The target is the HTH-type transcriptional regulator yhjB from Alphaproteobacteria: MLDQVVESWHHPVELHPVMPKPVAGLTVSQERVALLTERQKDVMRMLADGLINKQIAHRLDISVATVKTHIAAAVRRMRAKNRIHAVAMLIRAEGGC

The starting antibody Fv, numbered sequentially along each chain: VH: QITLKESGPTLVKPTQTLTLTCTFSGFSLSTGGKTVSWIRQPPGKALEWLASIYSLVPNDYNPSLKSRLTVTKDTSKNQVVLTMTNMDPVDTATYYCARQHKGRLAYWGQGTLVTVSS VL: DIQMTQSPSSLSTSVGDRVTITCRASQDIYKILAWYQQKPGKAPKLLIYDADTLESGVASRFSGSGSGTDFTFTISSLQPEDVATYFCQQILEPPYTFGQGTKLEIK

Computed backbone of the complex, before any changes:
Amino acid sequence: MLDQVVESWHHPVELHPVMPKPVAGLTVSQERVALLTERQKDVMRMLADGLINKQIAHRLDISVATVKTHIAAAVRRMRAKNRIHAVAMLIRAEGGC
Amino acid sequence: QITLKESGPTLVKPTQTLTLTCTFSGFSLSTGGKTVSWIRQPPGKALEWLASIYSLVPNDYNPSLKSRLTVTKDTSKNQVVLTMTNMDPVDTATYYCARQHKGRLAYWGQGTLVTVSS
Amino acid sequence: DIQMTQSPSSLSTSVGDRVTITCRASQDIYKILAWYQQKPGKAPKLLIYDADTLESGVASRFSGSGSGTDFTFTISSLQPEDVATYFCQQILEPPYTFGQGTKLEIK
């Protein structure tokens, strides 16, 4: 639970607790996505757009096992219930009309 | 039930711009995991993938046609639009939209034949 | 670009016969290959994905095999309704190229 989620760009803690209030101009989903590394964002964006693990691995020139590791880590960093929830948050945060 | 349907002109003159709309139901681009692709097939010839439109990553275009293709979406209307400039008689084909899900094109529209002729 | 080469271009055979169509990729595509059936005037119908996995609702006489660059599509016992053109497609990377097709007829 360390955290999560602080400021400066971002902040942590107990948070258990409840997620911190959004930074001005950001939704909760946008704040959760901001916690991801750039590689985690790359993987999760492709996953959210319907690419399968082998396609993602091929595009990034990494193993399928590494893709799965990035997905699992991203789900944890976003505090999502599962990958379906993480994808939904990502699309909400970054999807456009 | 998932459906897709292509609409637009059936006859286009050389040099004109083609605009086709794919209207779909039974899924949304906003819920993730799904992508719409455009594919064409000249009469009696092979299928040719044209473009895939994504929500979060840059769209993919067939590199042999990239300078002539644009795809856009209107998620609220469940529509995807293909624009192809500078049409030529060799572009005469049936144009399909299809839904990609889990890396495969399982759902296709019925297709619309576009004839490019003077 | 990954080229997909199908063989044969056309095939005429009898009801009940075993049909075999091959597809070769110009580079390793692992098993990221699909097979489609297309009847005249209709959109393609997905039969097989991941080289060997049957799409839901597709008859069990259809099957696929292979990995890497060489792939095979089989109809174990040809039925009259199987008259169609069959295509493979690689879906590993754009452009997502199709084979040129195999026209299957009953003699």
């Amino acid at each position: 639970m360390l955290d999560q989620v602080v400021e400066s760009w971002h902040h942590p803690v107990e948070l258990h607790p409840v997620m911190p209030k959004p930074v001005a101009g950001l939704t909760v989903s946008q704040e959760r996505v901001a916690l991801l590394t750039e590689r985690q964002k790359d993987v999760m964006r492709m996953l959210a757009d319907g690419l399968i693990n082998k396609q993602i691995a091929h595009r990034l020139d990494i193993s399928v096992a590494t893709v799965k590791t990035h997905i699992a880590a991203a789900v944890r960093r976003m505090r999502a219930k599962n990958r379906i929830h993480a994808v939904a948050m990502l699309i909400r945060a970054e999807g456009g009309c | 039930q998932i459906t897709l349907k292509e609409s637009g002109p059936t006859l286009v003159k050389p040099t004109q711009t083609l605009t086709l709309t794919c209207t779909f139901s039974g899924f949304s681009l906003s819920t993730g995991g799904k992508t719409v692709s455009w594919i064409r097939q000249p009469p009696g010839k092979a299928l040719e993938w044209l473009a895939s439109i994504y929500s979060l990553v840059p769209n993919d275009y067939n590199p042999s046609l990239k300078s002539r293709l644009t795809v856009t979406k209107d998620t609220s209307k469940n529509q995807v639009v293909l624009t192809m400039t500078n049409m030529d008689p060799v572009d005469t084909a049936t144009y399909y939209c299809a839904r990609q899900h889990k890396g495969r094109l399982a759902y296709w529209g019925q297709g619309t034949l576009v004839t490019v002729s003077s | 670009d990954i080229q997909m080469t199908q063989s044969p271009s056309s095939l005429s055979t009898s009801v009940g016969d075993r049909v075999t169509i091959t597809c070769r990729a110009s580079q390793d595509i692992y098993k990221i290959l699909a097979w489609y059936q297309q009847k005249p005037g209709k959109a393609p119908k997905l039969l097989i994905y991941d080289a060997d996995t049957l799409e839901s609702g597709v008859a069990s006489r259809f099957s696929g095999s292979g990995s890497g660059t060489d792939f095979t599509f089989t109809i174990s016992s040809l039925q009259p309704e199987d008259v169609a053109t069959y295509f493979c497609q690689q879906i590993l990377e754009p452009p997502y190229t199709f084979g040129q097709g195999t026209k299957l007829e009953i003699k």

All structures and binding outcomes here are computed predictions, and none has been measured in an assay.

## VH L56F

The first swap is VH L56F, in CDR-H2. This variant's predicted affinity is higher than that of the starting sequence. Leucine already lies against target R45, D49, L90, I91 and E94, with a backbone hydrogen bond to D49. Phenylalanine keeps all of that and also reaches target A48 and G95, so its broad ring probably covers this mostly helical patch more fully. The variant becomes the parent sequence.

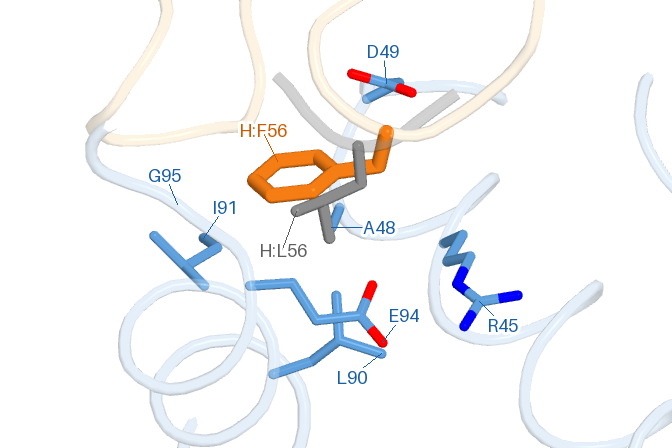
VH L56F, with the old side chain in gray, the new one in orange, and target R45, A48, D49, L90, I91, E94 and G95 in blue. In every panel, a dashed line is a polar contact in that particular model; the text goes by what most predictions agree on, which may be fewer bonds.

## VH D60S

Once VH D60S is introduced in CDR-H2, the modelled interaction stays about as strong as before. Aspartate forms a salt bridge with target R59, whereas the short, neutral serine only grazes it. The bridge may add little here, as often happens when water competes for both charges. The parent sequence keeps aspartate.

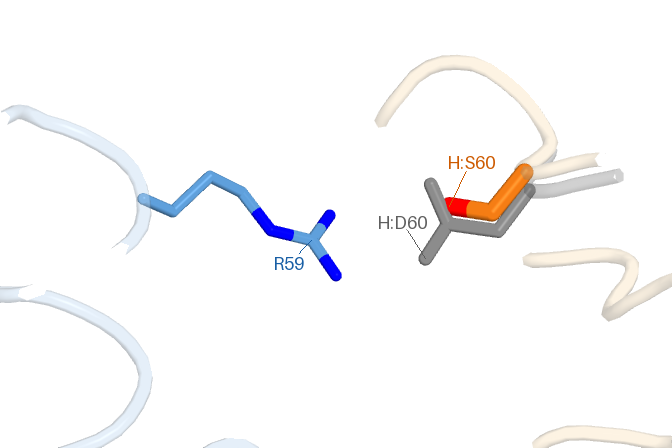
VH D60S beside target R59.

## VH G33S and Y54F

Once VH G33S in CDR-H1 and VH Y54F in CDR-H2 are in the sequence, affinity is expected to be lower. Glycine's backbone hydrogen bond to the backbone of target A48 gives way to serine bonds with that backbone and with target D49. Phenylalanine lacks tyrosine's hydroxyl but still rests against target D49 and L51, and VH G103 gains a backbone bond to target G50. These contacts don't explain the drop, and neither swap can be singled out. Both are discarded.

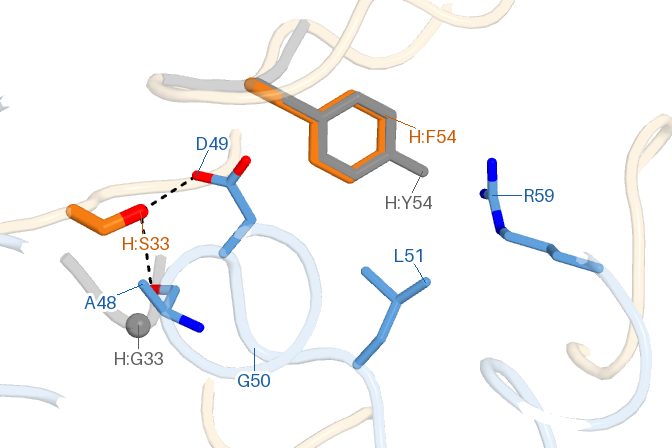
VH G33S and Y54F with target A48, D49, G50, L51 and R59.

## VH F56T

With VH F56T in place, predicted binding is about the same as for the parent sequence. The pose, however, is different: the small, polar threonine leaves the ring's patch and only brushes target R59. Because the tie is between different arrangements, it doesn't show that threonine can do the ring's job. Phenylalanine stays.

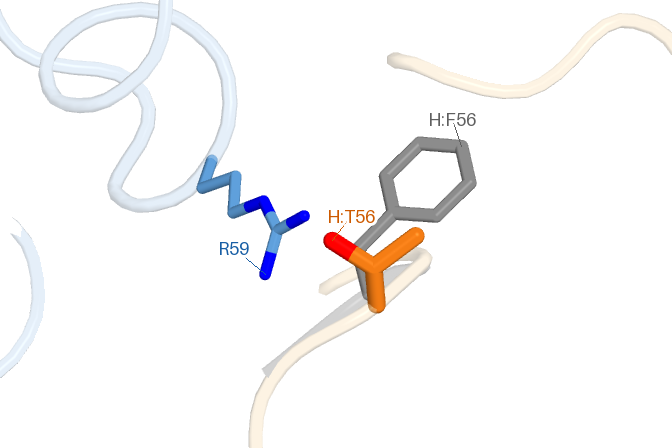
VH F56T near target R59, with the old binder laid onto the new pose.

## VH G33V

The VH G33V variant's computed affinity is lower than that of the parent sequence. Valine trades glycine's backbone bond for contact with target A48, D49 and I91. The pose shifts, adding a salt bridge from VH R99 to target D3 and a backbone bond from VH G103 to target G50. A side chain may be awkward to fit so close to the target, which would also agree with the variant containing VH G33S. Glycine is retained.

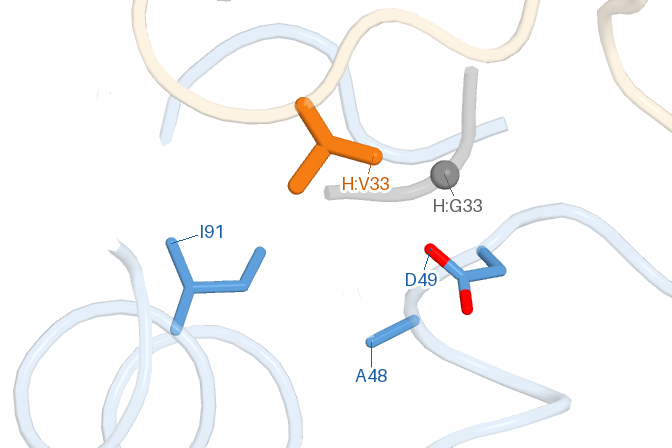
VH G33V with target A48, D49 and I91, the old binder overlaid on the new pose.

## VH G32I and VL L92F

Once VH G32I in CDR-H1 and VL L92F in CDR-L3 are introduced, the predicted interaction weakens. Glycine skims target A48 and I91, and isoleucine skims only A48. On VL, phenylalanine leans on target H58 just as leucine does. The added bulk finds no new partners, but the contacts reveal no clear cause for the loss. Neither swap is kept.

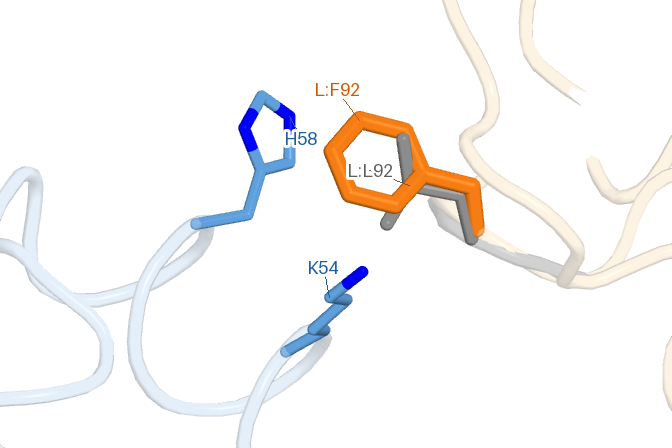
VL L92F with target K54 and H58, the old binder overlaid on the new pose.

## VH V57I

Once VH V57I is in CDR-H2, affinity is predicted to be higher. Isoleucine preserves valine's contacts with target R45 and M46 and its backbone bond to D49, while extending to target L51. One extra carbon plausibly fills out a hydrophobic contact without disturbing the loop, since both side chains branch at the same point. This variant is the new parent sequence.

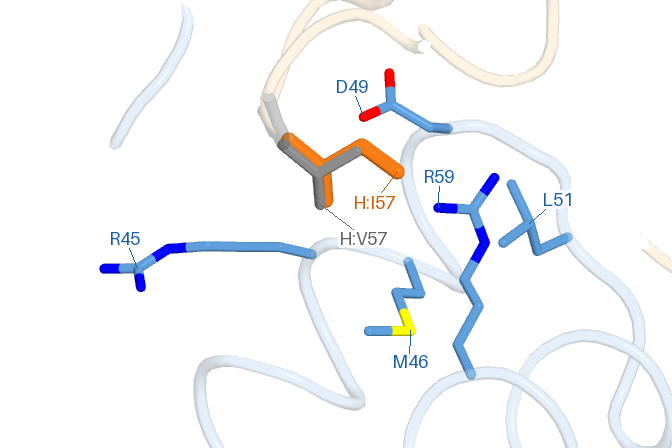
VH V57I among target R45, M46, D49, L51 and R59.

## VH K34R and VL I91W

With VH K34R in CDR-H1 and VL I91W in CDR-L3, modelled binding is stronger than for the parent sequence. Lysine's faint contact with target D49 disappears, and arginine finds no steady partner. Tryptophan keeps isoleucine's backbone bond to target Q55.

Elsewhere, VH K102 in CDR-H3 gains a backbone bond to target G50 and settles against target I52, while VH G33 loses its bond to target A48. The benefit may therefore come indirectly, through loop adjustments, though it can't be assigned to either swap. Both join the parent sequence.

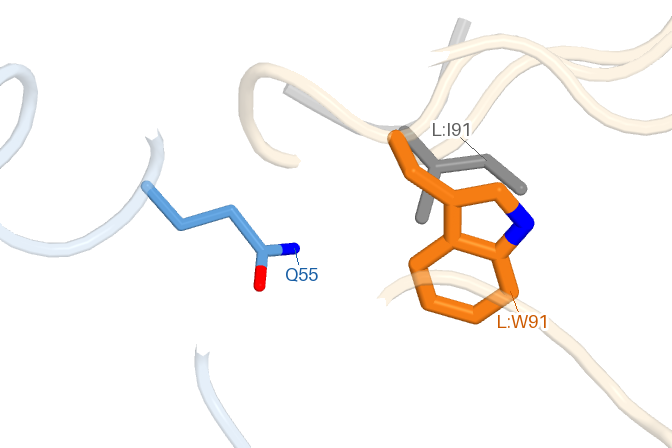
VL I91W beside target Q55.

## VH S55R and VL Y30F

Pairing VH S55R in CDR-H2 with VL Y30F in CDR-L1 gives far lower predicted affinity than the parent sequence has. The antibody sits differently: serine's backbone bond to target D49 is gone, arginine has no lasting contact, and the VL ring moves from target K54 to T69 and A73. A long, charged side chain may not fit where serine sits, but the swaps aren't separated here. Both are dropped.

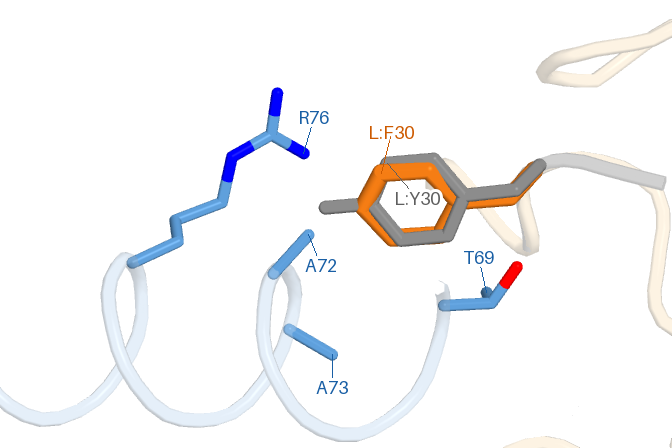
VL Y30F with target T69, A72, A73 and R76, the old binder overlaid on the new pose.

## VH H101Y

Once VH H101Y is introduced in CDR-H3, the computed interaction strength is essentially unaltered. Histidine hardly reaches target G50, while tyrosine lies against both G50 and D3. Extra contact at this spot brings no evident benefit, and the parent sequence keeps histidine.

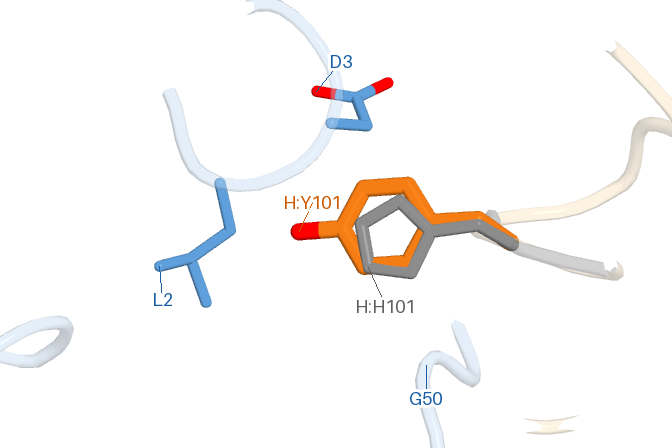
VH H101Y with target L2, D3 and G50, the old binder overlaid on the new pose.

## VH S55K

Once VH S55K is in the sequence, affinity is expected to be far lower. The backbone bond to target D49 is lost, the pose changes, and lysine makes no stable contact. A positive charge near an aspartate sounds attractive, but serine binds through its backbone, which probably needs precise placement. This swap alone resembles the variant containing VH S55R, suggesting that long cations upset that placement. Serine stays.

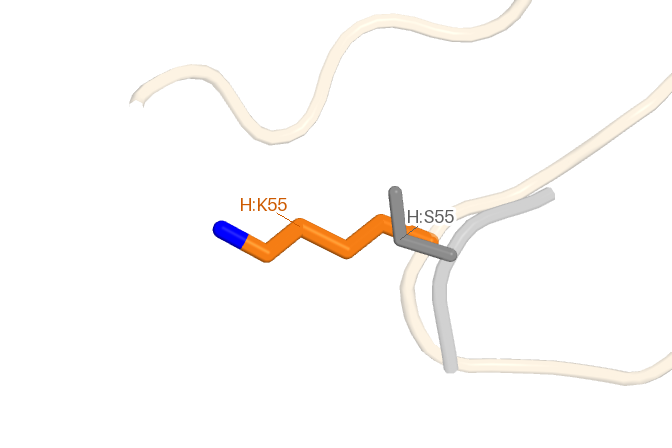
VH S55K, with the old binder laid onto the new pose and no target residue close enough to draw.

## VH F56L and D60S

With VH F56L and VH D60S in place, predicted binding is far weaker than for the parent sequence. In a changed pose, leucine meets target R59 instead of the ring's broad patch. The aspartate's salt bridge to R59 is gone, and serine only brushes target R39. VH D60S was neutral earlier, which casts suspicion on F56L, although the parent sequence has changed since then. Neither is carried forward.

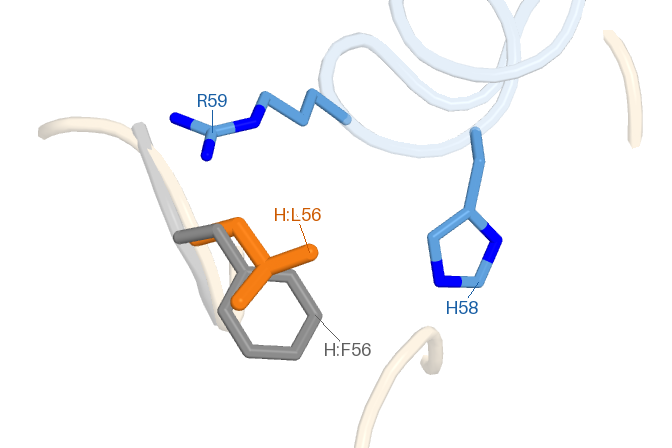
VH F56L with target H58 and R59, the old binder overlaid on the new pose.

## VH I57Y and K102L

The variant with VH I57Y and VH K102L has far lower computed affinity than the parent sequence. Tyrosine holds on to target R45, M46 and D49 but loses L51. Leucine touches target G50, without lysine's backbone bond there or its contact with I52. The bond from VH G33 to target A48 returns. Each swap removes contacts that accompanied an earlier gain, so either or both could be responsible, and both are set aside.

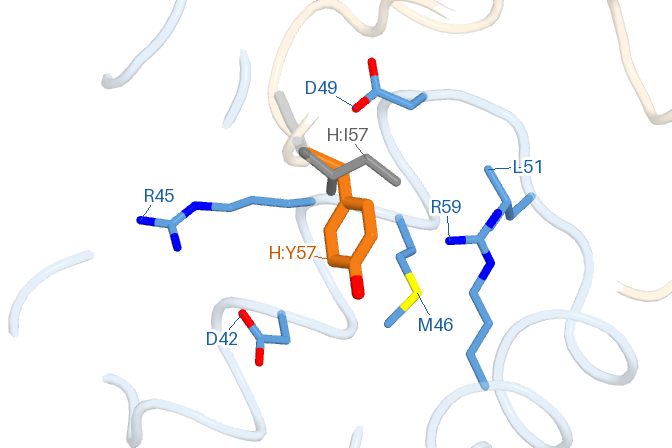
VH I57Y among target D42, R45, M46, D49, L51 and R59.

## VH F56L

Once VH F56L is introduced by itself, the modelled interaction weakens sharply. The pose again changes, leaving leucine against target R59, so the earlier pair's large loss doesn't require VH D60S. Yet leucine occupied the ring's patch in the starting design. The swaps adopted since may have made this pose more dependent on phenylalanine, which is retained.

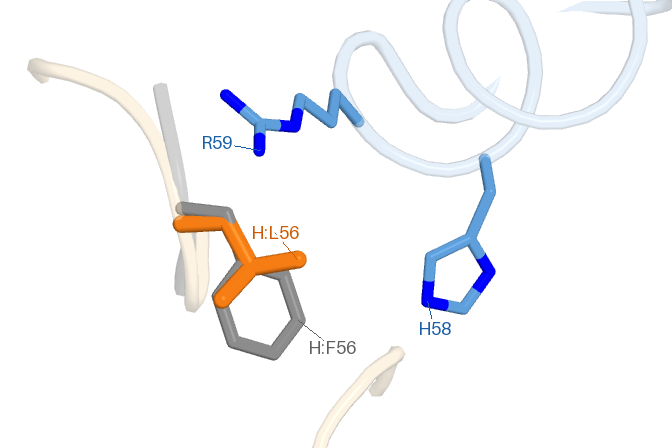
VH F56L alone near target H58 and R59, the old binder overlaid on the new pose.

## VL Y30K and Y96R

Once VL Y30K in CDR-L1 and VL Y96R in CDR-L3 are in the sequence, affinity is predicted to be far lower. Lysine gives up tyrosine's contact with target K54, and arginine replaces a hydrogen bond to target R59 with a nearby like charge. VH Y54 also loses a hydrogen bond to R59, and VH K102 lets go of target G50 and I52.

New contact between VL W91 and target Q55, and the restored bond from VH G33 to target A48, don't compensate. Repulsion from this basic stretch of the target is a likely cause, though each swap's share is unknown. Both tyrosines stay.

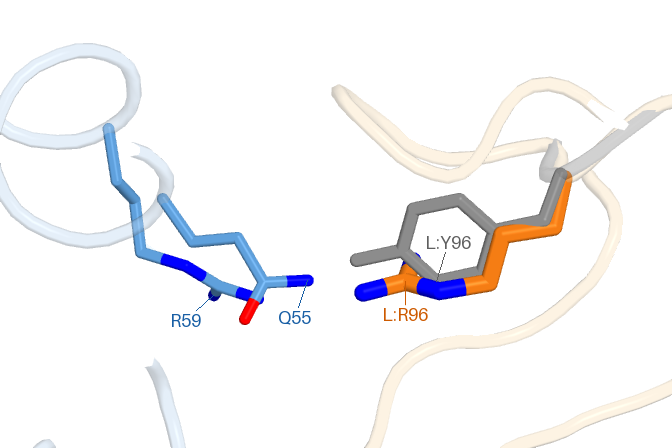
VL Y96R with target Q55 and R59, the old binder overlaid on the new pose.

## VH F56H

With VH F56H in place, computed binding is far weaker than for the parent sequence. The antibody adopts another pose, where histidine merely grazes target R59 and phenylalanine's contacts are lost. Histidine is aromatic but smaller and more polar, so a ring alone seems insufficient to hold the patch around target L90 and I91. The swap is discarded.

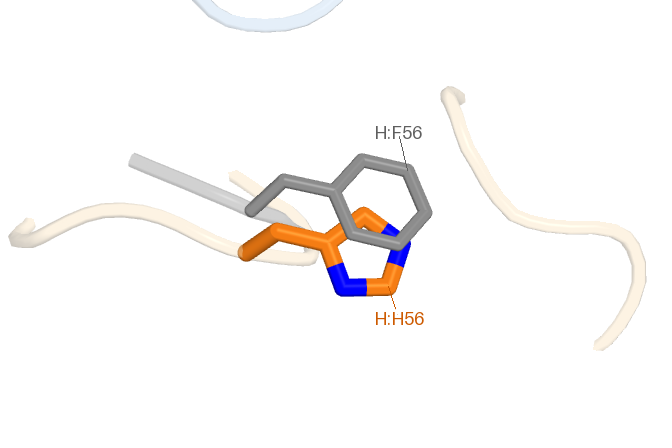
VH F56H, with the old binder laid onto the new pose and no target residue near enough to draw.

## VH S55Y

The VH S55Y variant's predicted affinity is lower than that of the parent sequence. Tyrosine keeps the backbone bond to target D49, rests against target G95 and hydrogen-bonds to the backbone of G96. VH G33 also regains its bond to target A48. These added contacts don't account for the decline, although fitting in a bulky ring may carry a cost. Serine is kept.

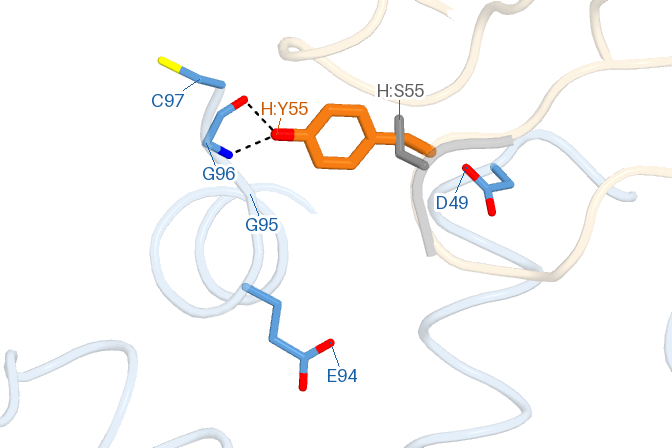
VH S55Y with target D49, E94, G95, G96 and C97.

## What this target wants

The best design carries VH K34R, L56F and V57I together with VL I91W. Its predicted binding is far better than that of the starting design, and its interface is modelled with confidence.

Its sequence is: VH: QITLKESGPTLVKPTQTLTLTCTFSGFSLSTGGRTVSWIRQPPGKALEWLASIYSFIPNDYNPSLKSRLTVTKDTSKNQVVLTMTNMDPVDTATYYCARQHKGRLAYWGQGTLVTVSS VL: DIQMTQSPSSLSTSVGDRVTITCRASQDIYKILAWYQQKPGKAPKLLIYDADTLESGVASRFSGSGSGTDFTFTISSLQPEDVATYFCQQWLEPPYTFGQGTKLEIK

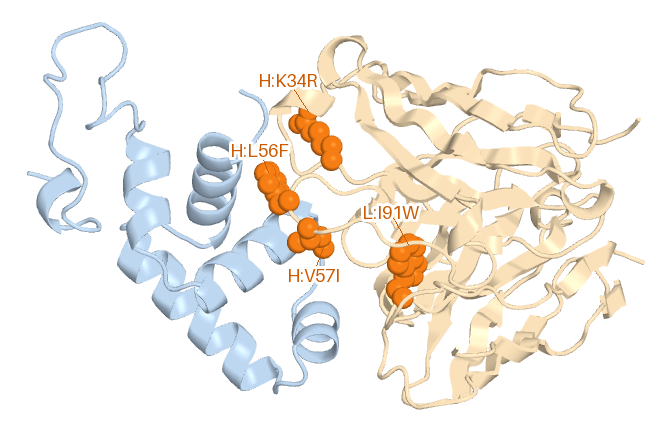
The whole final complex, with the target in pale blue, the binder in pale orange and side chains that differ from the start as orange spheres.

The predictions favor an interface built around CDR-H2, where the backbones of VH S55, F56 and I57 hydrogen-bond to target D49. VH 55 does best as a small serine. VH 56 favors a large hydrophobic ring spanning the target from R45 and A48 to L90 and I91. Threonine ties with it in an earlier parent sequence, but only in another pose. VH 57 favors a branched aliphatic side chain long enough to reach target L51.

Around that core, VH T35 bonds to the backbone of target D49, and VH K102 meets target G50 and I52. Target R59 takes hydrogen bonds from VH Y54 and VL Y96, plus a salt bridge from VH D60 that appears dispensable when removed alone. VL Y30 and I32 cover target K54, the backbone of VL W91 bonds to target Q55, and VL L92 and E93 meet target H58. This basic stretch is thus faced by neutral or acidic side chains.

The predictions argue against long or bulky residues at VH 55, replacing the glycine at VH 33, shrinking the ring at VH 56, and adding positive charge opposite target K54 and R59. Extra contacts alone are a poor guide. The clearest predicted gains from single swaps come from modestly enlarging a hydrophobic side chain that already fits, while preserving the backbone bonds to target D49.